User: An aspartate on a helix of my target, a STAS domain-containing protein from Amycolatopsis magusensis, meets both an arginine and a tyrosine of a designed nanobody. What surrounds it?

Target: MDFSVHRPGPPLSVRTTLLGDEIGLLAPTGDIDMATAPLLAAAFADLRKEHAPRAVVVELAGVNFLGSAGLSCLANVRADTELALSRLTHAVRRALEVGGLREYFPCYDTTEEARDGLRQRLSASVDRSA

Starting nanobody: QVQLVESGGGSVQPGGSLRLSCVVSGYSIRRLIMGWFRQVPGKGLEWVSGIRGDTGDTYYADSVKGRFTISQDNAKNTVYLQMNSLKPEDTAMYYCAAIERNLETNIYHMYWGKGTQVTVSS

Structure prediction before any mutation:
Amino acid sequence: MDFSVHRPGPPLSVRTTLLGDEIGLLAPTGDIDMATAPLLAAAFADLRKEHAPRAVVVELAGVNFLGSAGLSCLANVRADTELALSRLTHAVRRALEVGGLREYFPCYDTTEEARDGLRQRLSASVDRSA
Amino acid sequence: QVQLVESGGGSVQPGGSLRLSCVVSGYSIRRLIMGWFRQVPGKGLEWVSGIRGDTGDTYYADSVKGRFTISQDNAKNTVYLQMNSLKPEDTAMYYCAAIERNLETNIYHMYWGKGTQVTVSS
């Protein structure tokens, strides 16, 4: 058995930033699997603690593999904070479809559209019960 | 930049104990999230345990909870994994990993050690 084949895949990196005072961004690059999902979770936890955004966009243009651990990480983010996904690759789109989660996450072609969609949802949630 | 060197692997009988060490250079472990992963030949990596350097909070996979303990020694810039009640299924190559946040770019990276072999057999 060649152990070099079983080393972690391409290193995951995650960039965080603010898209506005209320909306944060997580921009992972690399594969999101059981080995790397903790990095995405750590970046979200810091973003949440430091800025307490009302919503977050996860920009997935740099992600070509999203395993079950990654899906679980995204679900946990959504359970905590309003979430939209943007710039899905074909592979990520298929992973969501296979997992039965295509409609669970709001998806947008661009990060700007995702931010705008989140702002509308945040406004709607204030008004929905009235 | 962040460099990780594991040691403490070896062979042990079922029910035995080993302590793995991960010596870190290039960054203070107080500013890192450290973790242990393992890999059985022919299978993917499995996360085992983690510790946040800033808070000391620890995390464990269900398969090792109650048997393994992660800890840190800031003076030696070293993270430990104490493995008790070892089982044959704990046999794997164990890797130390670190999550580092670049404070200038706000980009998070993972770094990996070369691994240390743990073998649990009769």

Reply: That is target Asp46, whose helix also carries Leu39, Ala42, Ala43 and Glu50. Alongside runs a target strand, Ser13 to Thr16, and the binder's CDR3 loop contacts both elements. Numbering is sequential along each chain and follows no antibody scheme. All structures and binding effects here are model predictions, so experiments might show otherwise.

User: Categorise this binder variant: isoleucine 33 to methionine, threonine 105 to serine and asparagine 106 to valine. Ile33 grazes target Ala42, Thr105 grazes target Arg15, and Asn106 rests against target Thr16, their backbones hydrogen-bonded.

Reply: Strongly affinity-reducing, by prediction. No reliable pose emerges. Valine could keep a backbone bond, but its branching may disturb the loop; the three effects cannot be separated.

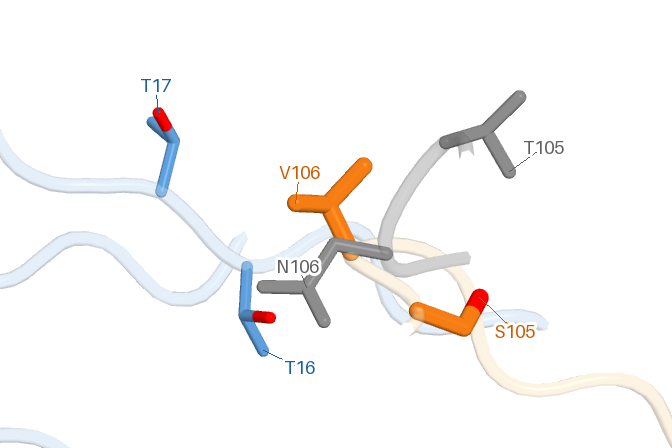
Asparagine 106 to valine and threonine 105 to serine near target Thr16 and Thr17, with old side chains gray, new ones orange and target residues blue. These views use one predicted model apiece and draw its polar contacts as dashes; some don't hold up in repeat predictions, and the text doesn't count them.

User: What would you expect from serine 28 to threonine, glycine 56 to arginine and threonine 105 to aspartate? Only Thr105 reaches the target, brushing its Arg15.

Reply: Expect stronger binding, probably, making this the best design so far. Asp105 brushes target Arg15 and Thr16, the other two make no lasting contact, and binder Ile99 gains packing against target Ala42. Attraction between aspartate and Arg15 is plausible, though no salt bridge appears.

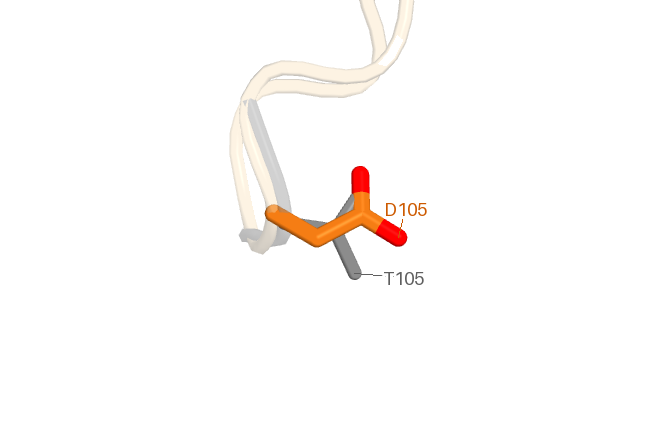
Threonine 105 to aspartate, with no target residue close enough to draw.

User: With those three carried forward, would histidine 109 to tyrosine tighten or loosen the grip? His109 lightly touches target Leu12, Ser13 and Leu39.

Reply: Loosen it, the model says. Tyrosine settles against target Ser13, which does not explain the loss.

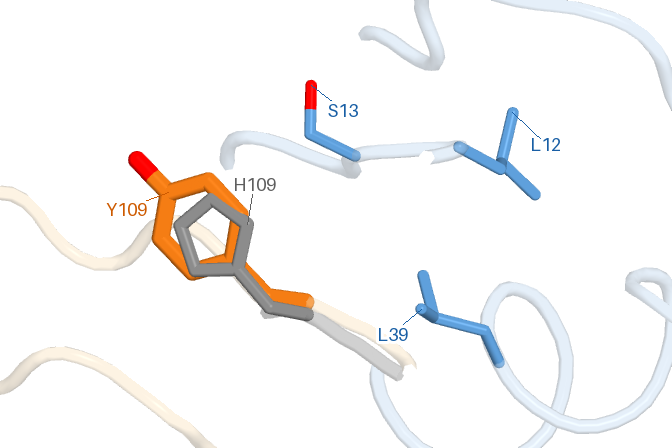
Histidine 109 to tyrosine beside target Leu12, Ser13 and Leu39.

User: Categorise aspartate 57 to threonine, histidine 109 to tyrosine and methionine 110 to glutamine. Asp57 has no stable contact, His109 has those light ones, and Met110 lies against target Ala35 and Leu39.

Reply: Predicted to be sharply affinity-reducing, with no dependable pose. Putting a polar amide on a nonpolar patch may contribute.

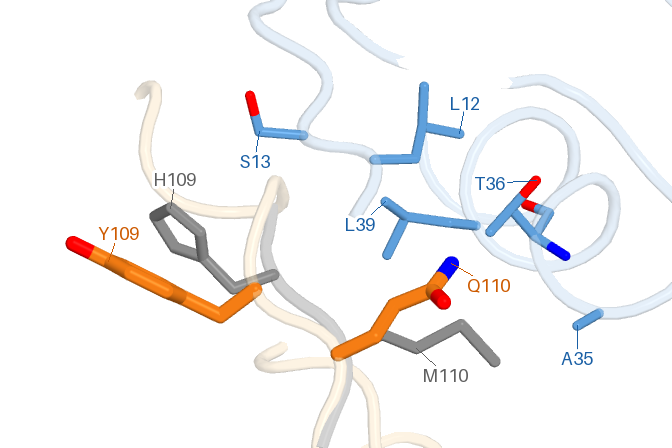
Methionine 110 to glutamine and histidine 109 to tyrosine, overlaid on the earlier pose near target Ser13, Ala35 and Leu39.

User: What should I expect from isoleucine 99 to serine, arginine 101 to histidine, asparagine 106 to leucine and tyrosine 108 to isoleucine? Ile99 covers target Leu39 and Ala42, Arg101 salt-bridges target Glu50, and Asn106 bonds to the strand. Tyr108 packs against target Val14, Thr16, Leu39, Ala43 and Asp46, hydrogen-bonding to Asp46 and, backbone to backbone, to Val14.

Reply: Expect much weaker binding. The model cannot place the binder confidently, probably because nonpolar packing and polar bonds to the helix are removed together.

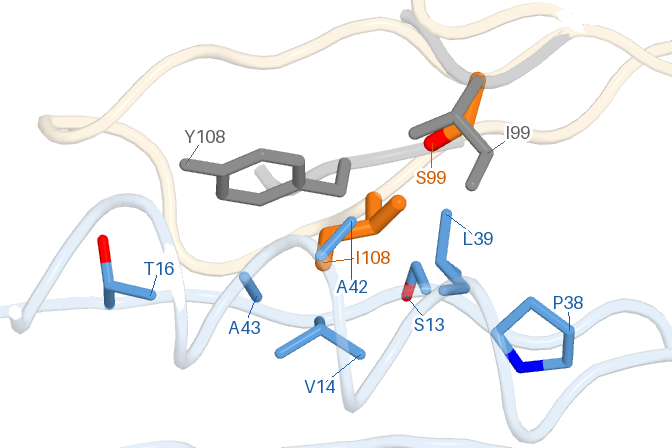
Tyrosine 108 to isoleucine and isoleucine 99 to serine, overlaid on the earlier pose near target Val14, Leu39 and Ala42.

User: Would aspartate 54 to glutamate, isoleucine 107 to leucine, tyrosine 108 to aspartate and histidine 109 to glutamate tighten or loosen the grip? Asp54 skims target Lys49, Ile107 leans on target Arg15, Tyr108 spans strand and helix, and His109 grazes both.

Reply: Loosen it greatly, in the prediction, leaving the pose uncertain. Aspartate at 108 would lose the ring's packing and might repel target Asp46.

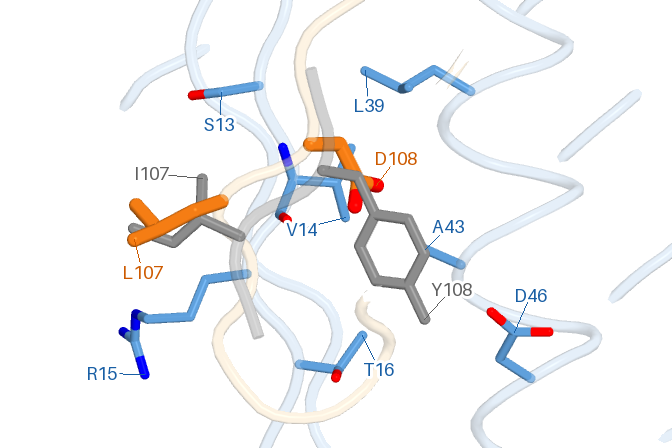
Tyrosine 108 to aspartate and isoleucine 107 to leucine, overlaid on the earlier pose near target Arg15, Leu39 and Asp46.

User: Categorise arginine 101 to asparagine, asparagine 106 to serine and isoleucine 107 to tyrosine. The old residues contact target Glu50, Thr16 and Arg15, respectively.

Reply: Heavily affinity-reducing, as modelled, without a trustworthy pose. Short, neutral asparagine cannot reproduce the salt bridge, which is one possible cause.

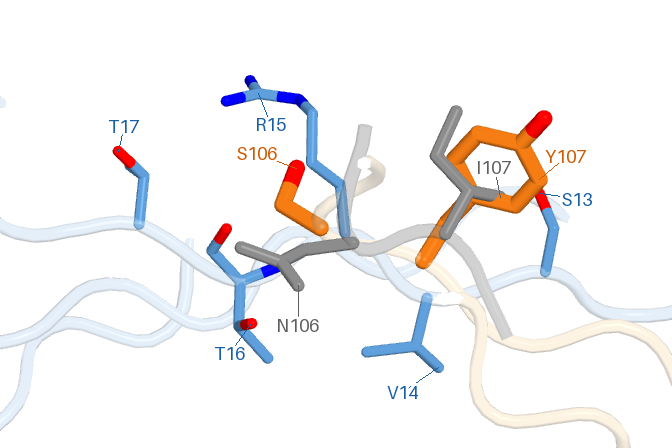
Isoleucine 107 to tyrosine and asparagine 106 to serine, overlaid on the earlier pose near target Arg15 and Thr16.

User: What would you expect from methionine 110 to glutamine alone, where methionine covers target Ala35 and Leu39?

Reply: Expect far weaker binding. Gln110 hydrogen-bonds to the backbone of target Ala35 and still meets Leu39, while binder Phe37 gains packing against Ala35. The new bond may not repay the cost of stripping water from an amide in this design.

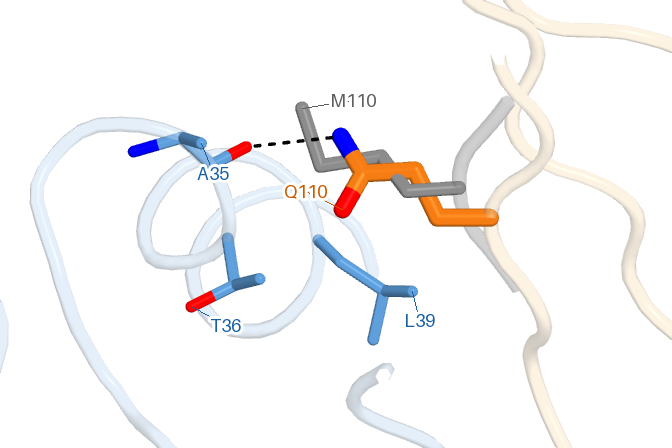
Methionine 110 to glutamine beside target Ala35, Thr36 and Leu39.

User: Would arginine 52 to asparagine, glutamate 100 to lysine, aspartate 105 to threonine and isoleucine 107 to leucine tighten or loosen the grip? Arg52 salt-bridges target Asp46, Glu100 has no steady partner, and the other two adjoin target Arg15.

Reply: Loosen it severely, the model predicts, and no clear pose remains. Losing the charge pair with Asp46 is a reasonable suspect, though it is not isolated.

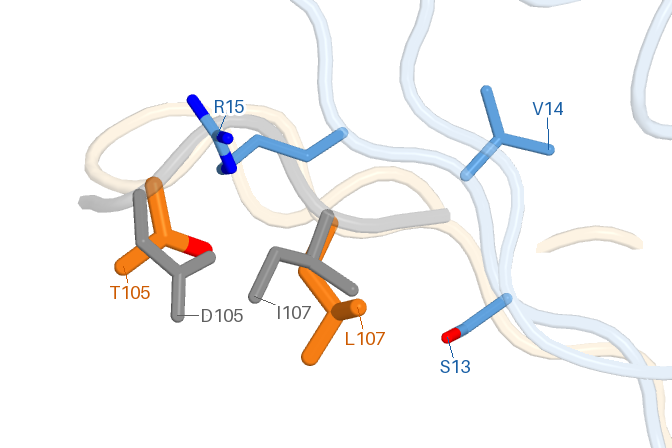
Isoleucine 107 to leucine and aspartate 105 to threonine, overlaid on the earlier pose near target Ser13, Val14 and Arg15.

User: Categorise threonine 55 to glycine, asparagine 106 to threonine and tyrosine 108 to phenylalanine. Thr55 skims target Lys49, Asn106 bonds to target Thr16, and Tyr108 to target Val14 and Asp46.

Reply: Computed as strongly affinity-reducing, with the pose unresolved. Phenylalanine keeps the ring but lacks the hydroxyl that can bond to Asp46. That may matter, as may either accompanying replacement.

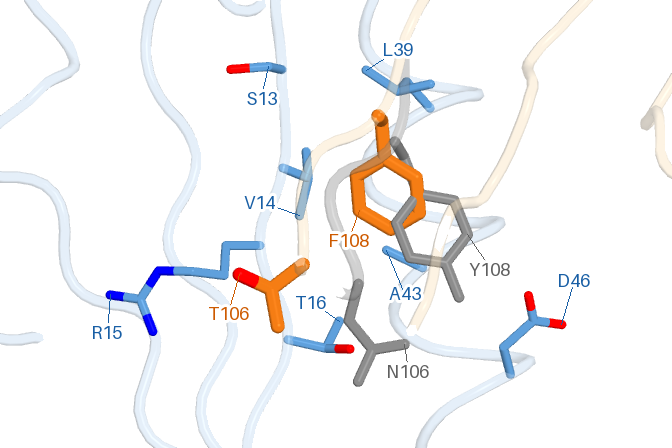
Tyrosine 108 to phenylalanine and asparagine 106 to threonine, overlaid on the earlier pose near target Val14, Thr16 and Asp46.

User: What should I expect from aspartate 105 to asparagine? Asp105 only brushes target Arg15 and Thr16.

Reply: Expect much weaker binding, with no convincing pose. Such faint contacts hardly explain it, although this particular design may depend on the negative charge.

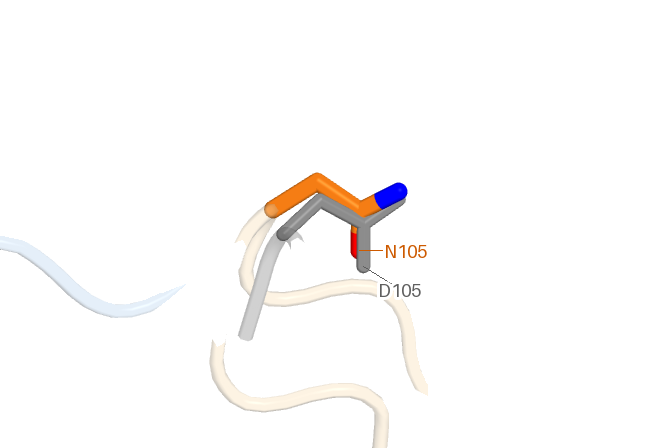
Aspartate 105 to asparagine, overlaid on the earlier pose, with no target residue near enough to draw.

User: Would glutamate 100 to isoleucine, histidine 109 to tyrosine, methionine 110 to glutamine and tyrosine 111 to leucine tighten or loosen the grip? Glu100 and Tyr111 lack steady contacts, His109 grazes target Leu12, Ser13 and Leu39, and Met110 covers target Ala35 and Leu39.

Reply: Tighten it, by prediction, so all four enter the best design so far. Tyr109 meets target Ser13, Gln110 bonds to target Ala35's backbone and touches Leu39, and binder Leu45 gains packing against target Pro8.

The replacements at 109 and 110 each hurt alone, so context matters. Ile100 and Leu111 make no lasting target contact, but may help the loop accommodate them.

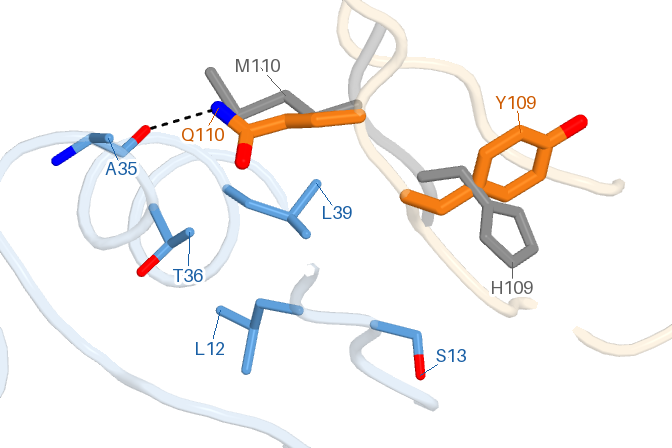
Methionine 110 to glutamine and histidine 109 to tyrosine beside target Ser13, Ala35 and Leu39.

User: Categorise isoleucine 99 to leucine, tyrosine 108 to histidine and tyrosine 109 to glutamate. Ile99 covers target Leu39 and Ala42, Tyr108 spans strand and helix, and Tyr109 meets target Ser13.

Reply: Greatly affinity-reducing in the model, which finds no reliable pose. Histidine's smaller, more polar ring may fill the space at 108 poorly.

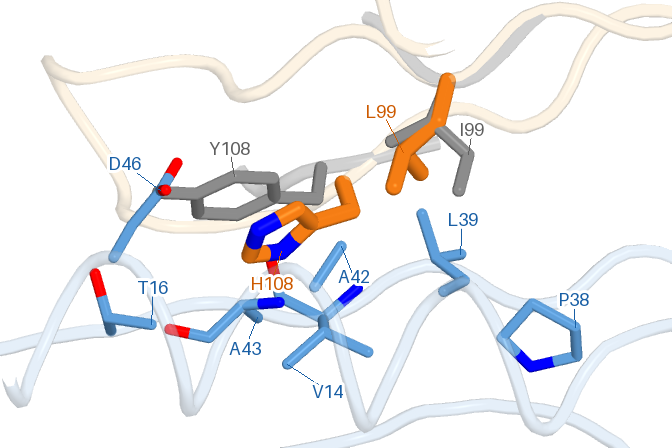
Tyrosine 108 to histidine and isoleucine 99 to leucine, overlaid on the earlier pose near target Leu39, Ala42 and Asp46.

User: What would you expect from aspartate 105 to asparagine in this newer design? Asp105 still brushes target Arg15 and Thr16.

Reply: Expect roughly unchanged binding, so aspartate stays. Asparagine keeps the same light contacts. Perhaps the revised loop depends less on that charge.

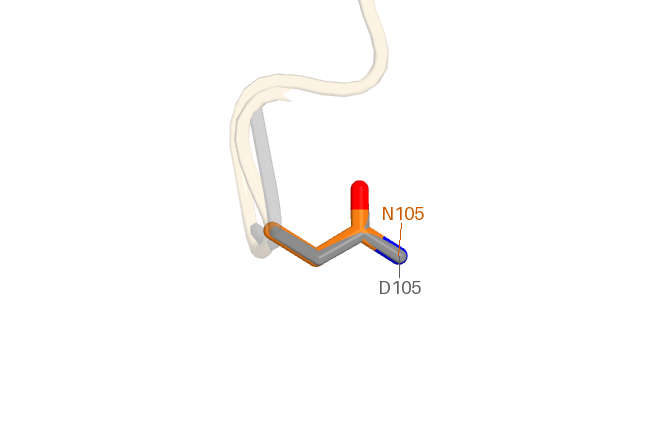
Aspartate 105 to asparagine, with no target residue within drawing range.

User: Would tyrosine 109 to arginine tighten or loosen the grip? The tyrosine rests against target Ser13.

Reply: Tighten it, the model predicts, and arginine joins the best design so far. It only grazes target Leu12, Ser13 and Leu39, so contacts do not explain the gain. A flexible, charged side chain may suit this lightly engaged position better than a ring.

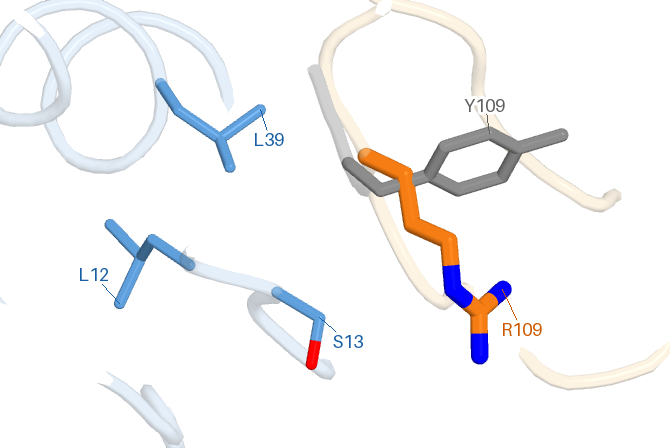
Tyrosine 109 to arginine beside target Leu12, Ser13 and Leu39.

User: Categorise isoleucine 33 to valine, isoleucine 107 to leucine and tyrosine 108 to leucine. Ile33 skims target Ala42, Ile107 leans on target Arg15, and Tyr108 still links the strand to target Leu39, Ala43 and Asp46.

Reply: Predicted to be sharply affinity-reducing, with no settled pose. Leucine at 108 offers neither a flat ring nor a hydroxyl, suggesting that nonpolar bulk is insufficient, though the other replacements may contribute.

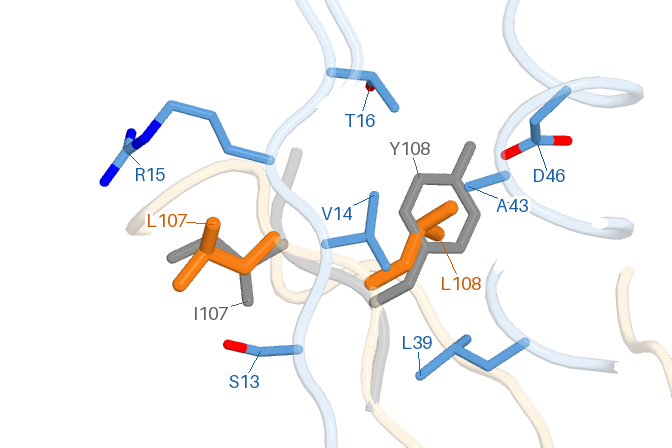
Tyrosine 108 to leucine and isoleucine 107 to leucine near target Arg15, Leu39 and Asp46.

User: What should I expect from arginine 101 to lysine, asparagine 106 to phenylalanine and tyrosine 108 to histidine? Arg101 pairs with target Glu50, Asn106 with target Thr16, and Tyr108 with target Val14 and Asp46.

Reply: Expect far weaker binding, without a dependable pose. Lysine keeps the charge and histidine a ring, but both are shorter and may miss their partners. Phenylalanine might also crowd the loop.

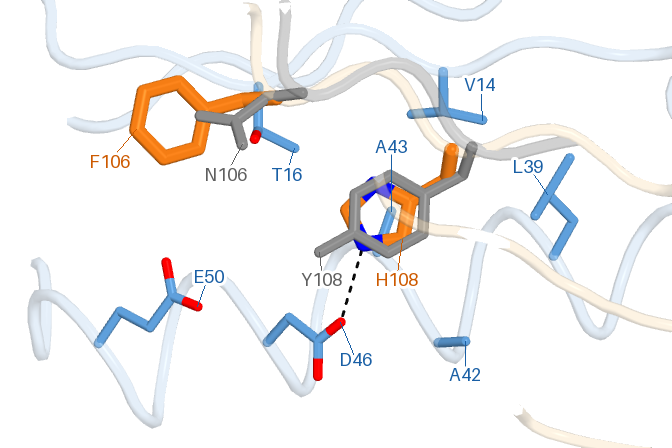
Tyrosine 108 to histidine and asparagine 106 to phenylalanine near target Thr16, Asp46 and Glu50.

User: Would leucine 32 to alanine tighten or loosen the grip? This CDR1 residue has no persistent target contact.

Reply: Loosen it, as modelled. Alanine also stays clear, while binder Ile33 and Tyr95 gain packing against target Ala42 and Pro8, respectively. Those gains do not explain the loss; leucine may support the binder's own loops.

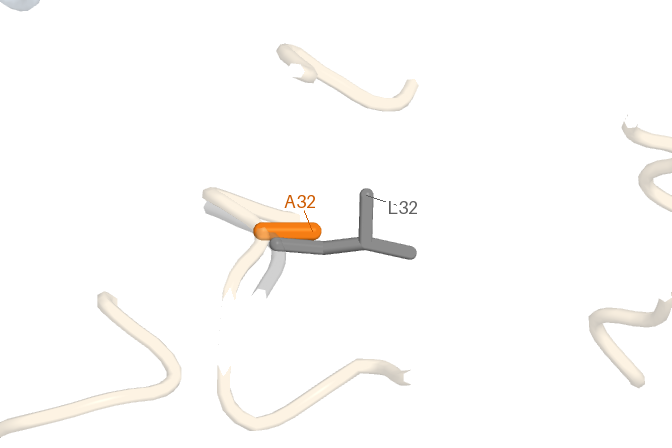
Leucine 32 to alanine, with no target residue close enough to show.

User: Which design is best overall?

Reply: The variant that introduces Arg109, which also carries Thr28, Arg56, Ile100, Asp105, Gln110 and Leu111. It is predicted to bind far better than the start, with a confidently modelled interface.

Final nanobody: QVQLVESGGGSVQPGGSLRLSCVVSGYTIRRLIMGWFRQVPGKGLEWVSGIRGDTRDTYYADSVKGRFTISQDNAKNTVYLQMNSLKPEDTAMYYCAAIIRNLEDNIYRQLWGKGTQVTVSS

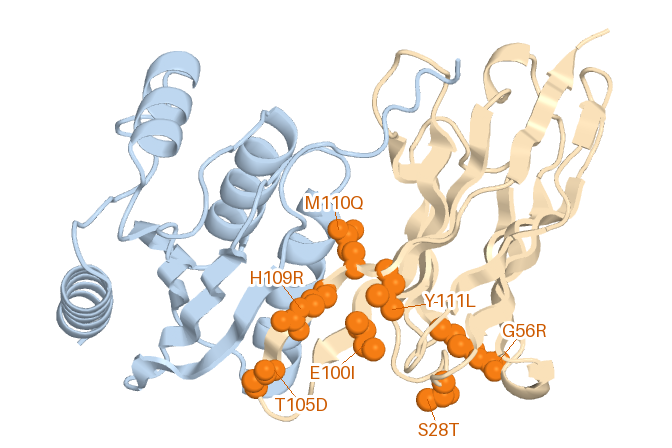
The whole final complex, with the target pale blue, the binder pale orange and side chains that differ from the start as orange spheres.

User: What does this target want from a binder?

Reply: The predictions favor a CDR3 that pairs with the target strand through the backbones of Asn106 and Tyr108, with Ile107 against target Arg15. Tyrosine at 108 supplies a ring between strand and helix and a hydrogen bond to target Asp46. Long, positive side chains suit the helix's acids: binder Arg52 pairs with Asp46 and binder Arg101 with Glu50. Nonpolar Ile99 covers target Leu39 and Ala42, while framework Phe37, Leu45 and Trp112 surround target Ala35.

They also favor arginine at binder position 109 and leucine over alanine at 32. Glutamine at 110 is favored only with its accompanying loop replacements, and the need for aspartate at 105 depends on context. They argue against replacing Asn106, Ile107, Tyr108, Ile99 or either salt-bridging arginine: every variant that does so fares far worse, although none changes one of them alone.